# Side-chain replacements in a minibinder for an S24 family peptidase

The target is an S24 family peptidase from Enterobacterales.

Target sequence: MVELIESSFNLPRGWMDGITGNIDIEREPVEDSPQMPYVIEVLDAQASAGPGCIVSSEVDETVNSITYDSAGALRLFGNRPAEHIKVITVSGDSMSGTIETGDYIFVDVSKDYFEGDGIYVFSFKGAVLVKRLQFTANGLLVHSDNSKYADWTIGESHEQYLKIIGRVIYSHSVKRFV

Starting binder: MRRRRRRERRREEELEELLKNFAFFKRFFLRGYEKSGGNEKIYEQFRRYEAFFAAAAARIIAQ

All structures and binding outcomes here are computed predictions, with no measured affinities behind them.

## Trial 1: F24N

Phe24, on the binder's first helix, rests against target Phe135, Ile154, Glu159 and the Gly155–Glu156 loop. What happens with asparagine in its place?

The replacement is predicted to diminish binding greatly, leaving no reliable bound arrangement. A small polar amide is probably a poor cover for these hydrophobic side chains. The starting design remains the running best.

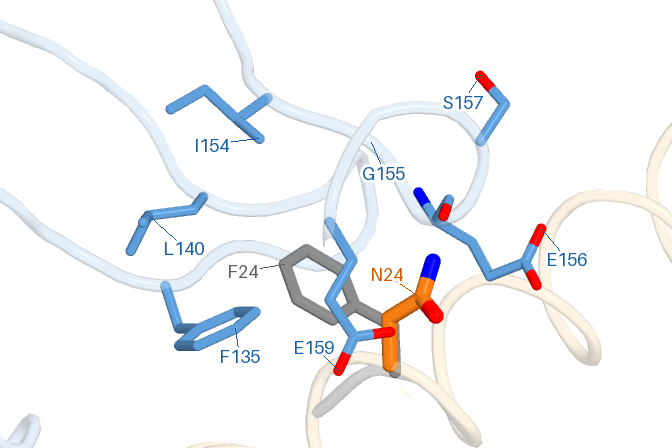
F24N overlaid on the earlier pose near target Phe135 and Ile154, with the old side chain gray, the new one orange and target residues blue. Only one of the repeated predictions is pictured each time, with dashes for its possible hydrogen bonds; the description keeps to bonds found in a majority of the models.

## Trial 2: K20Y and K35Y

Binder Lys20 grazes target Glu156, while binder Lys35 forms a salt bridge with target Asp112 and leans on Tyr113. How do tyrosines fare at both positions?

They bring a large predicted loss and are dropped. The binder's placement becomes uncertain. Rigid rings may fit less easily than flexible lysines, but neither replacement can be singled out.

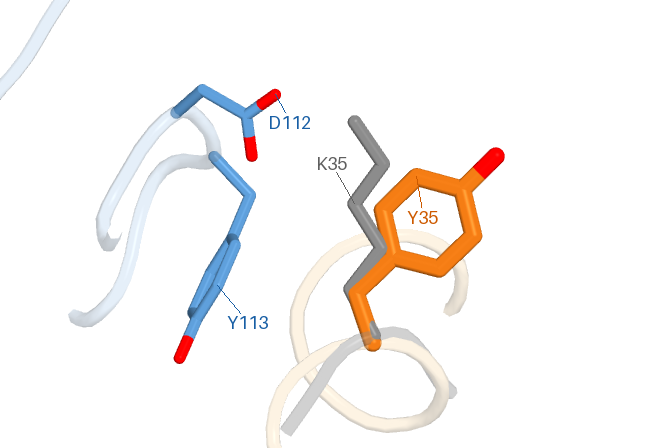
K35Y overlaid on the earlier pose beside target Asp112 and Tyr113.

## Trial 3: K35N

What if only binder Lys35 changes, with asparagine taking its place beside target Asp112 and Tyr113?

Predicted binding diminishes, so lysine stays. No dependable complex emerges. Asparagine lacks the positive charge and may also be too short to lie along the target's ring.

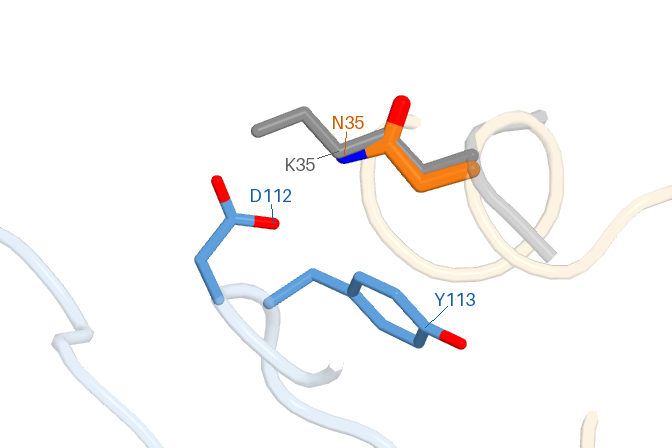
K35N overlaid on the earlier pose beside target Asp112 and Tyr113.

## Trial 4: R27Y

Binder Arg27 makes salt bridges with target Glu156 and Glu159. Can tyrosine stand in for it?

The result is a predicted loss, and arginine is retained. The variant has no clear docking position, but a neutral ring presumably suits this acidic patch less well than a positive charge.

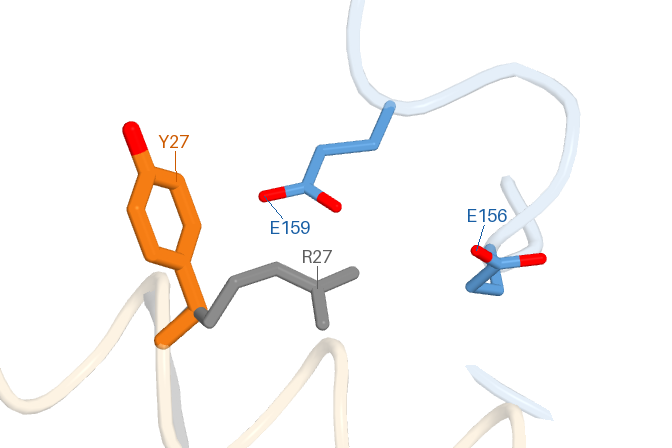
R27Y overlaid on the earlier pose near target Glu156 and Glu159.

## Trial 5: G32L

Binder Gly32 only brushes target Tyr113 and Phe114. What does a leucine side chain do here?

It is predicted to diminish binding sharply and is discarded. The complex cannot be modelled with confidence. The helix may pass too close to the target to leave room for so much bulk.

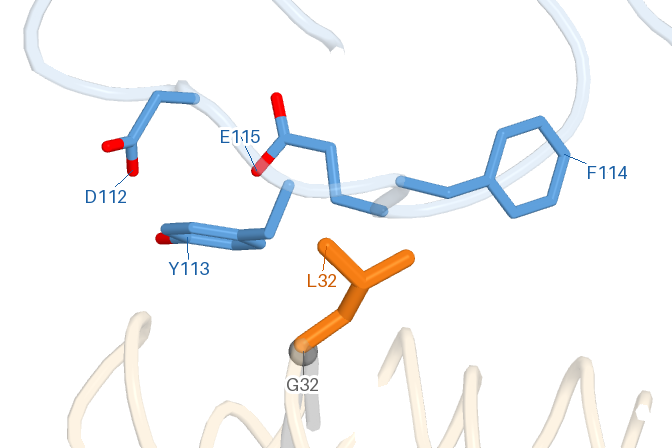
G32L overlaid on the earlier pose beside target Tyr113 and Phe114.

## Trial 6: F53E

Phe53, on the binder's second helix, lies against target Ala137. How does glutamate compare?

A predicted loss follows, so phenylalanine stays. The new contacts are uncertain, though a carboxylate would probably give up favorable contact with water to sit against alanine's methyl group.

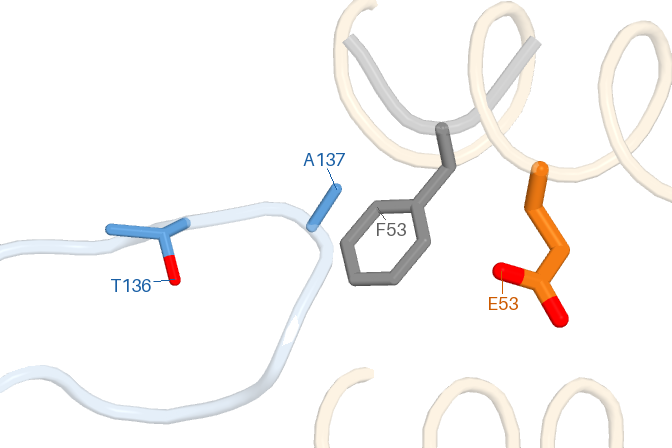
F53E beside target Thr136 and Ala137.

## Trial 7: R31M

Binder Arg31 forms a salt bridge with target Glu159. Does uncharged methionine make a difference?

Predicted binding is essentially unchanged, and the starting design is still the running best. Met31 finds no lasting partner, and binder Leu18 loses touch with target Ala137. The bridge seems dispensable, perhaps because binder Arg27 already pairs with the same glutamate.

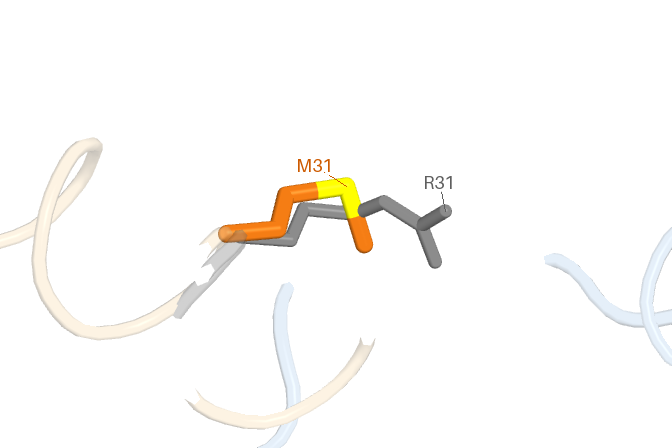
R31M with the old binder overlaid on the new pose and no target residue near enough to draw.

## Trial 8: F24E

Suppose binder Phe24, nestled against target Phe135 and Ile154 and touching Gly155, Glu156 and Glu159, becomes glutamate. What follows?

The predicted loss is large, and the replacement is set aside. As with asparagine, no trustworthy complex results. The hydrophobic surface probably needs a nonpolar partner, and the target's nearby glutamates may repel the added charge.

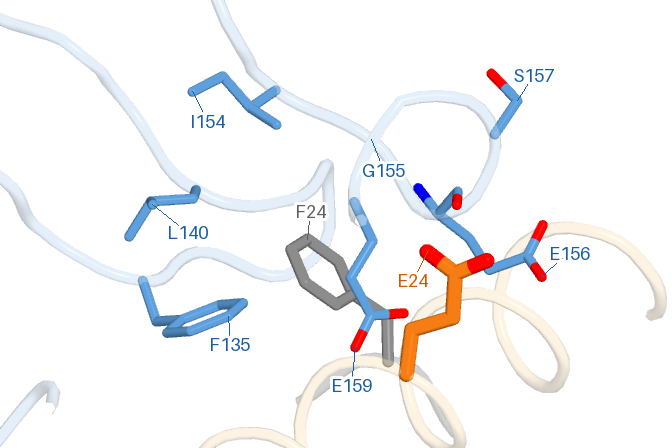
F24E overlaid on the earlier pose near target Phe135, Ile154, Glu156 and Glu159.

## Trial 9: F28M

Binder Phe28 sits among target Phe114, Phe135, Leu140, Leu162 and Ile164. How does methionine fare in this hydrophobic pocket?

It is predicted to boost binding, and this variant becomes the running best. Met28 keeps only the contacts with target Phe114, Phe135 and Leu162, while binder Ile42 leaves target Tyr113. A flexible nonpolar chain may settle into the pocket more comfortably than a rigid ring, even while touching less of it.

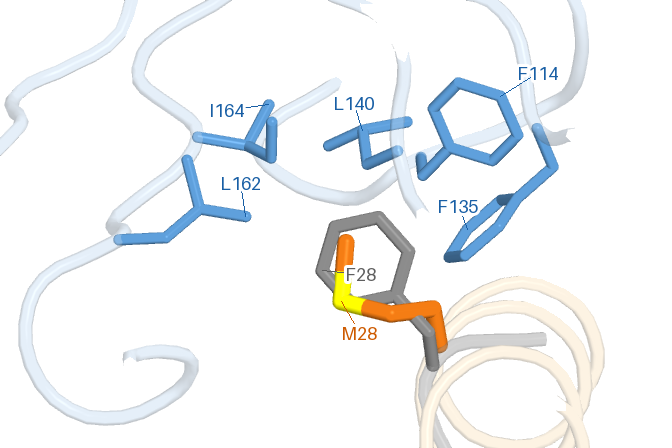
F28M among target Phe114, Phe135, Leu140, Leu162 and Ile164.

## Trial 10: N21L

In the running best, binder Asn21 hydrogen-bonds to the backbone of target Ala137 and Asn138 and lies against Asn138 and Gly139. Can similarly sized leucine do the job?

The replacement gives a predicted loss and is not kept. Leu21 merely rests on target Asn138. Binder Leu18 and Phe53 both leave target Ala137, although binder Tyr49 gains a hydrogen bond to the target's Phe135 backbone. The amide's hydrogen bonds, which leucine cannot supply, likely help hold the binder against this loop.

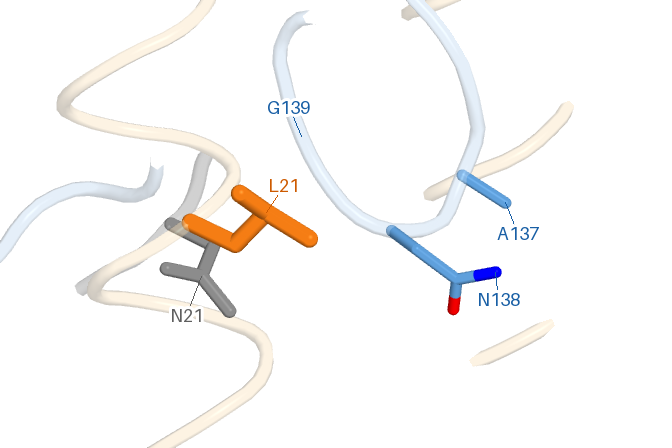
N21L near target Ala137, Asn138 and Gly139, with the old binder overlaid on the new pose.

## Trial 11: Q45Y and Y49R

On the binder's second helix, Gln45 skims target Glu115, Gly116 and Asp117. Binder Tyr49 hydrogen-bonds to target Asp117 and touches Phe135. What comes of placing tyrosine at 45 and arginine at 49?

The pair yields a large predicted gain and joins Met28 in the running best. Tyr45 lies against target Phe114, Gly116, Asp117 and Phe135, hydrogen-bonding to Asp117 and the Phe135 backbone. Arg49 forms a salt bridge with that same aspartate.

The binder also shifts. Its Ile42 and Phe46 meet target Tyr113 and Phe114, respectively, while its Phe29 and Phe52 leave target Phe114 and Ala137. Binder Asn21 trades the backbone of target Ala137 for that of Glu156. Fuller packing and charge pairing plausibly explain the gain, though each replacement's share is unknown.

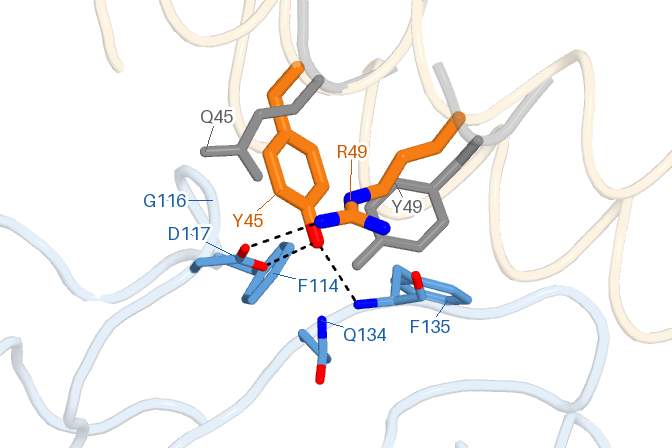
Q45Y and Y49R near target Phe114, Asp117 and Phe135, with the old binder overlaid on the new pose.

## Trial 12: L18W and Y45V

Binder Leu18 touches target Phe9 and Ala137, while binder Tyr45 spans target Phe114, Gly116, Asp117 and Phe135. What happens with tryptophan at 18 and valine at 45?

Together they are predicted to diminish binding, and neither is kept. The binder moves, Trp18 finds no stable contact, and Val45 reaches only target Gly116. Binder Phe46 also leaves target Phe114. Losing tyrosine's reach and hydrogen bonds is a likely cause, but the tryptophan may contribute.

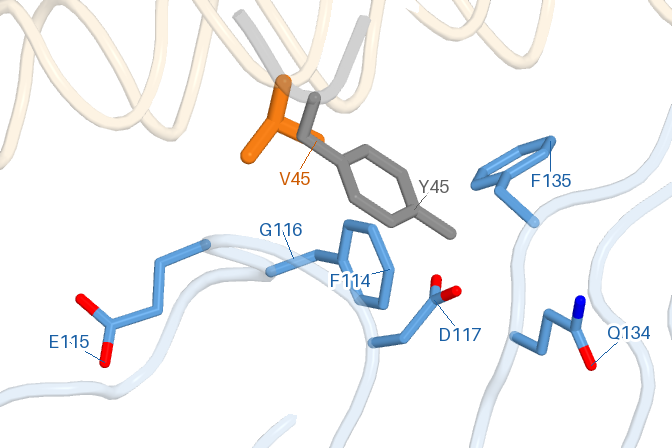
Y45V near target Phe114, Gly116, Asp117 and Phe135.

## Trial 13: M28F

Binder Met28 now rests against target Phe114 and Phe135. How does the original phenylalanine compare in this setting?

Restoring it brings a predicted loss, so methionine stays. Phe28 keeps those partners and adds target Leu162, so the contacts alone do not explain the result. As in trial 9, flexibility may matter.

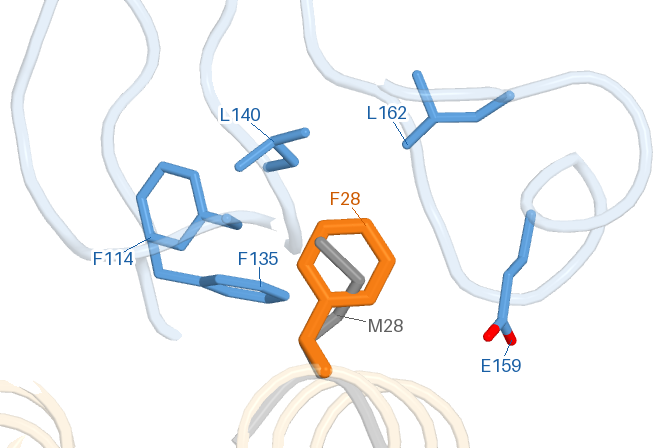
M28F among target Phe114, Phe135 and Leu162.

## Trial 14: F24L and G32A

Binder Phe24 covers the target surface around Phe135, Leu140 and Ile154, and binder Gly32 scarcely reaches target Tyr113 and Phe114. What do leucine at 24 and alanine at 32 do?

Predicted binding holds about level, and the running best stands. Leu24 retains target Phe135 but loses Gly139, Leu140 and Ile154. Binder Ala32 and Arg31 meet target Tyr113 as binder Ile42 leaves it. Position 24 may accept a smaller hydrophobic group and position 32 a methyl, though the replacements could be offsetting each other.

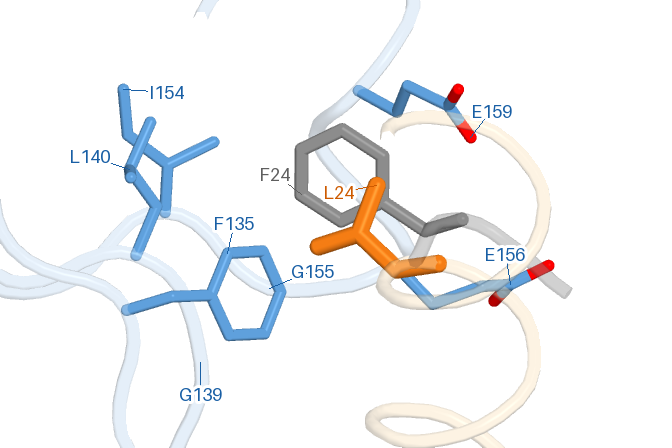
F24L near target Phe135, Leu140 and Ile154.

## Trial 15: R31Y and K35Q

Binder Arg31 now has no consistent partner, while binder Lys35 still pairs with target Asp112 and leans on Tyr113. How do tyrosine at 31 and glutamine at 35 fare?

Little changes in predicted binding, and the pair is not adopted. Both new residues touch target Tyr113, and the salt bridge disappears. Glutamine may preserve packing that shorter asparagine cannot, or Tyr31 may compensate for the missing bridge.

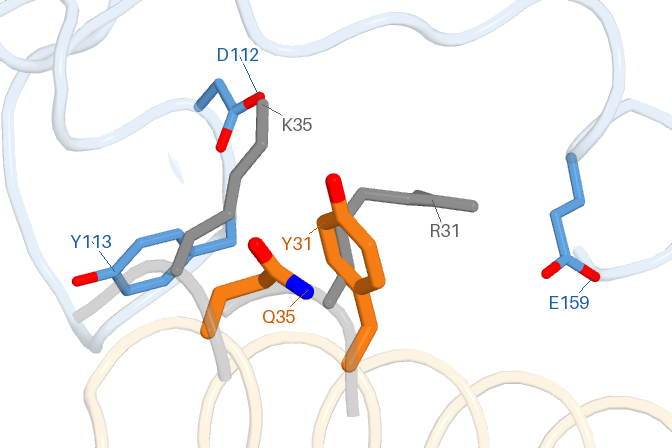
R31Y and K35Q near target Asp112, Tyr113 and Glu159.

## Trial 16: F25L and M28F

Binder Phe25 and Met28 both touch target Phe135, with Met28 also reaching target Phe114. What results from leucine at 25 alongside phenylalanine at 28?

The combination is predicted to diminish binding greatly and is rejected. Leu25 still meets target Phe135, and Phe28 extends to target Leu162 and Ile164. However, the binder shifts: its Asn21 loses hydrogen bonds to the backbone of target Asn138 and Glu156 while gaining one to Ala137, and its Phe46 leaves target Phe114. The loss exceeds that of M28F alone, suggesting that Phe25's ring helps seat the helix, at least beside Phe28.

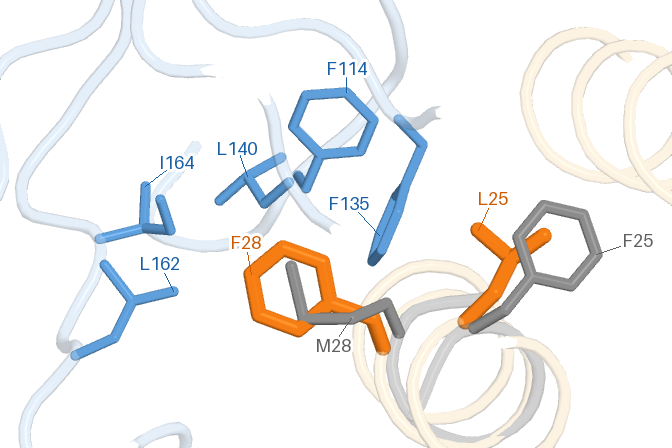
F25L and M28F near target Phe114, Phe135, Leu162 and Ile164.

## The design with F28M, Q45Y and Y49R

The overall best carries these three replacements, with a confidently modelled interface and a large predicted gain over the start.

Final binder: MRRRRRRERRREEELEELLKNFAFFKRMFLRGYEKSGGNEKIYEYFRRREAFFAAAAARIIAQ

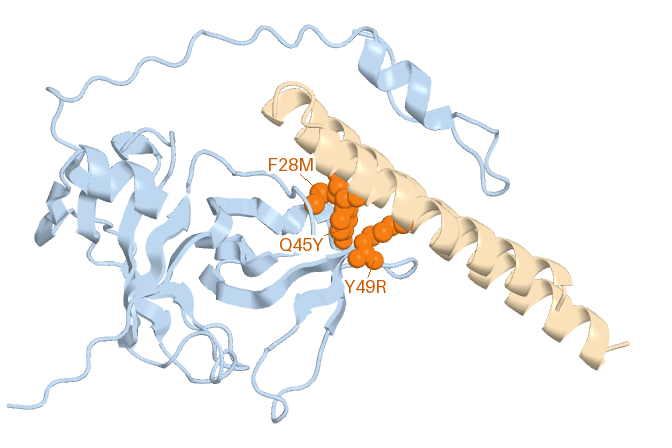
The whole final complex, with the target pale blue, the binder pale orange and side chains that differ from the start as orange spheres.

## What this target wants from a binder

The predictions favor a nonpolar core against target Phe114 and Phe135, built from binder Phe24, Phe25 and a flexible Met28. On the binder's second helix, they favor Tyr45 together with Arg49, offering hydrogen bonding and positive charge to target Asp117, and a hydrophobic residue at 53.

Around that core, they favor a hydrogen-bonding amide at binder position 21, a positive charge at 27, a very small residue at 32 and a long, flexible polar chain at 35. Position 31 appears permissive.

The predictions disfavor asparagine or glutamate at binder position 24, leucine at 21 or 32, tyrosine at 27, phenylalanine at 28, asparagine at 35 and glutamate at 53. Shrinking the rings at 25 or 45 also looks risky, although that evidence comes only from paired replacements.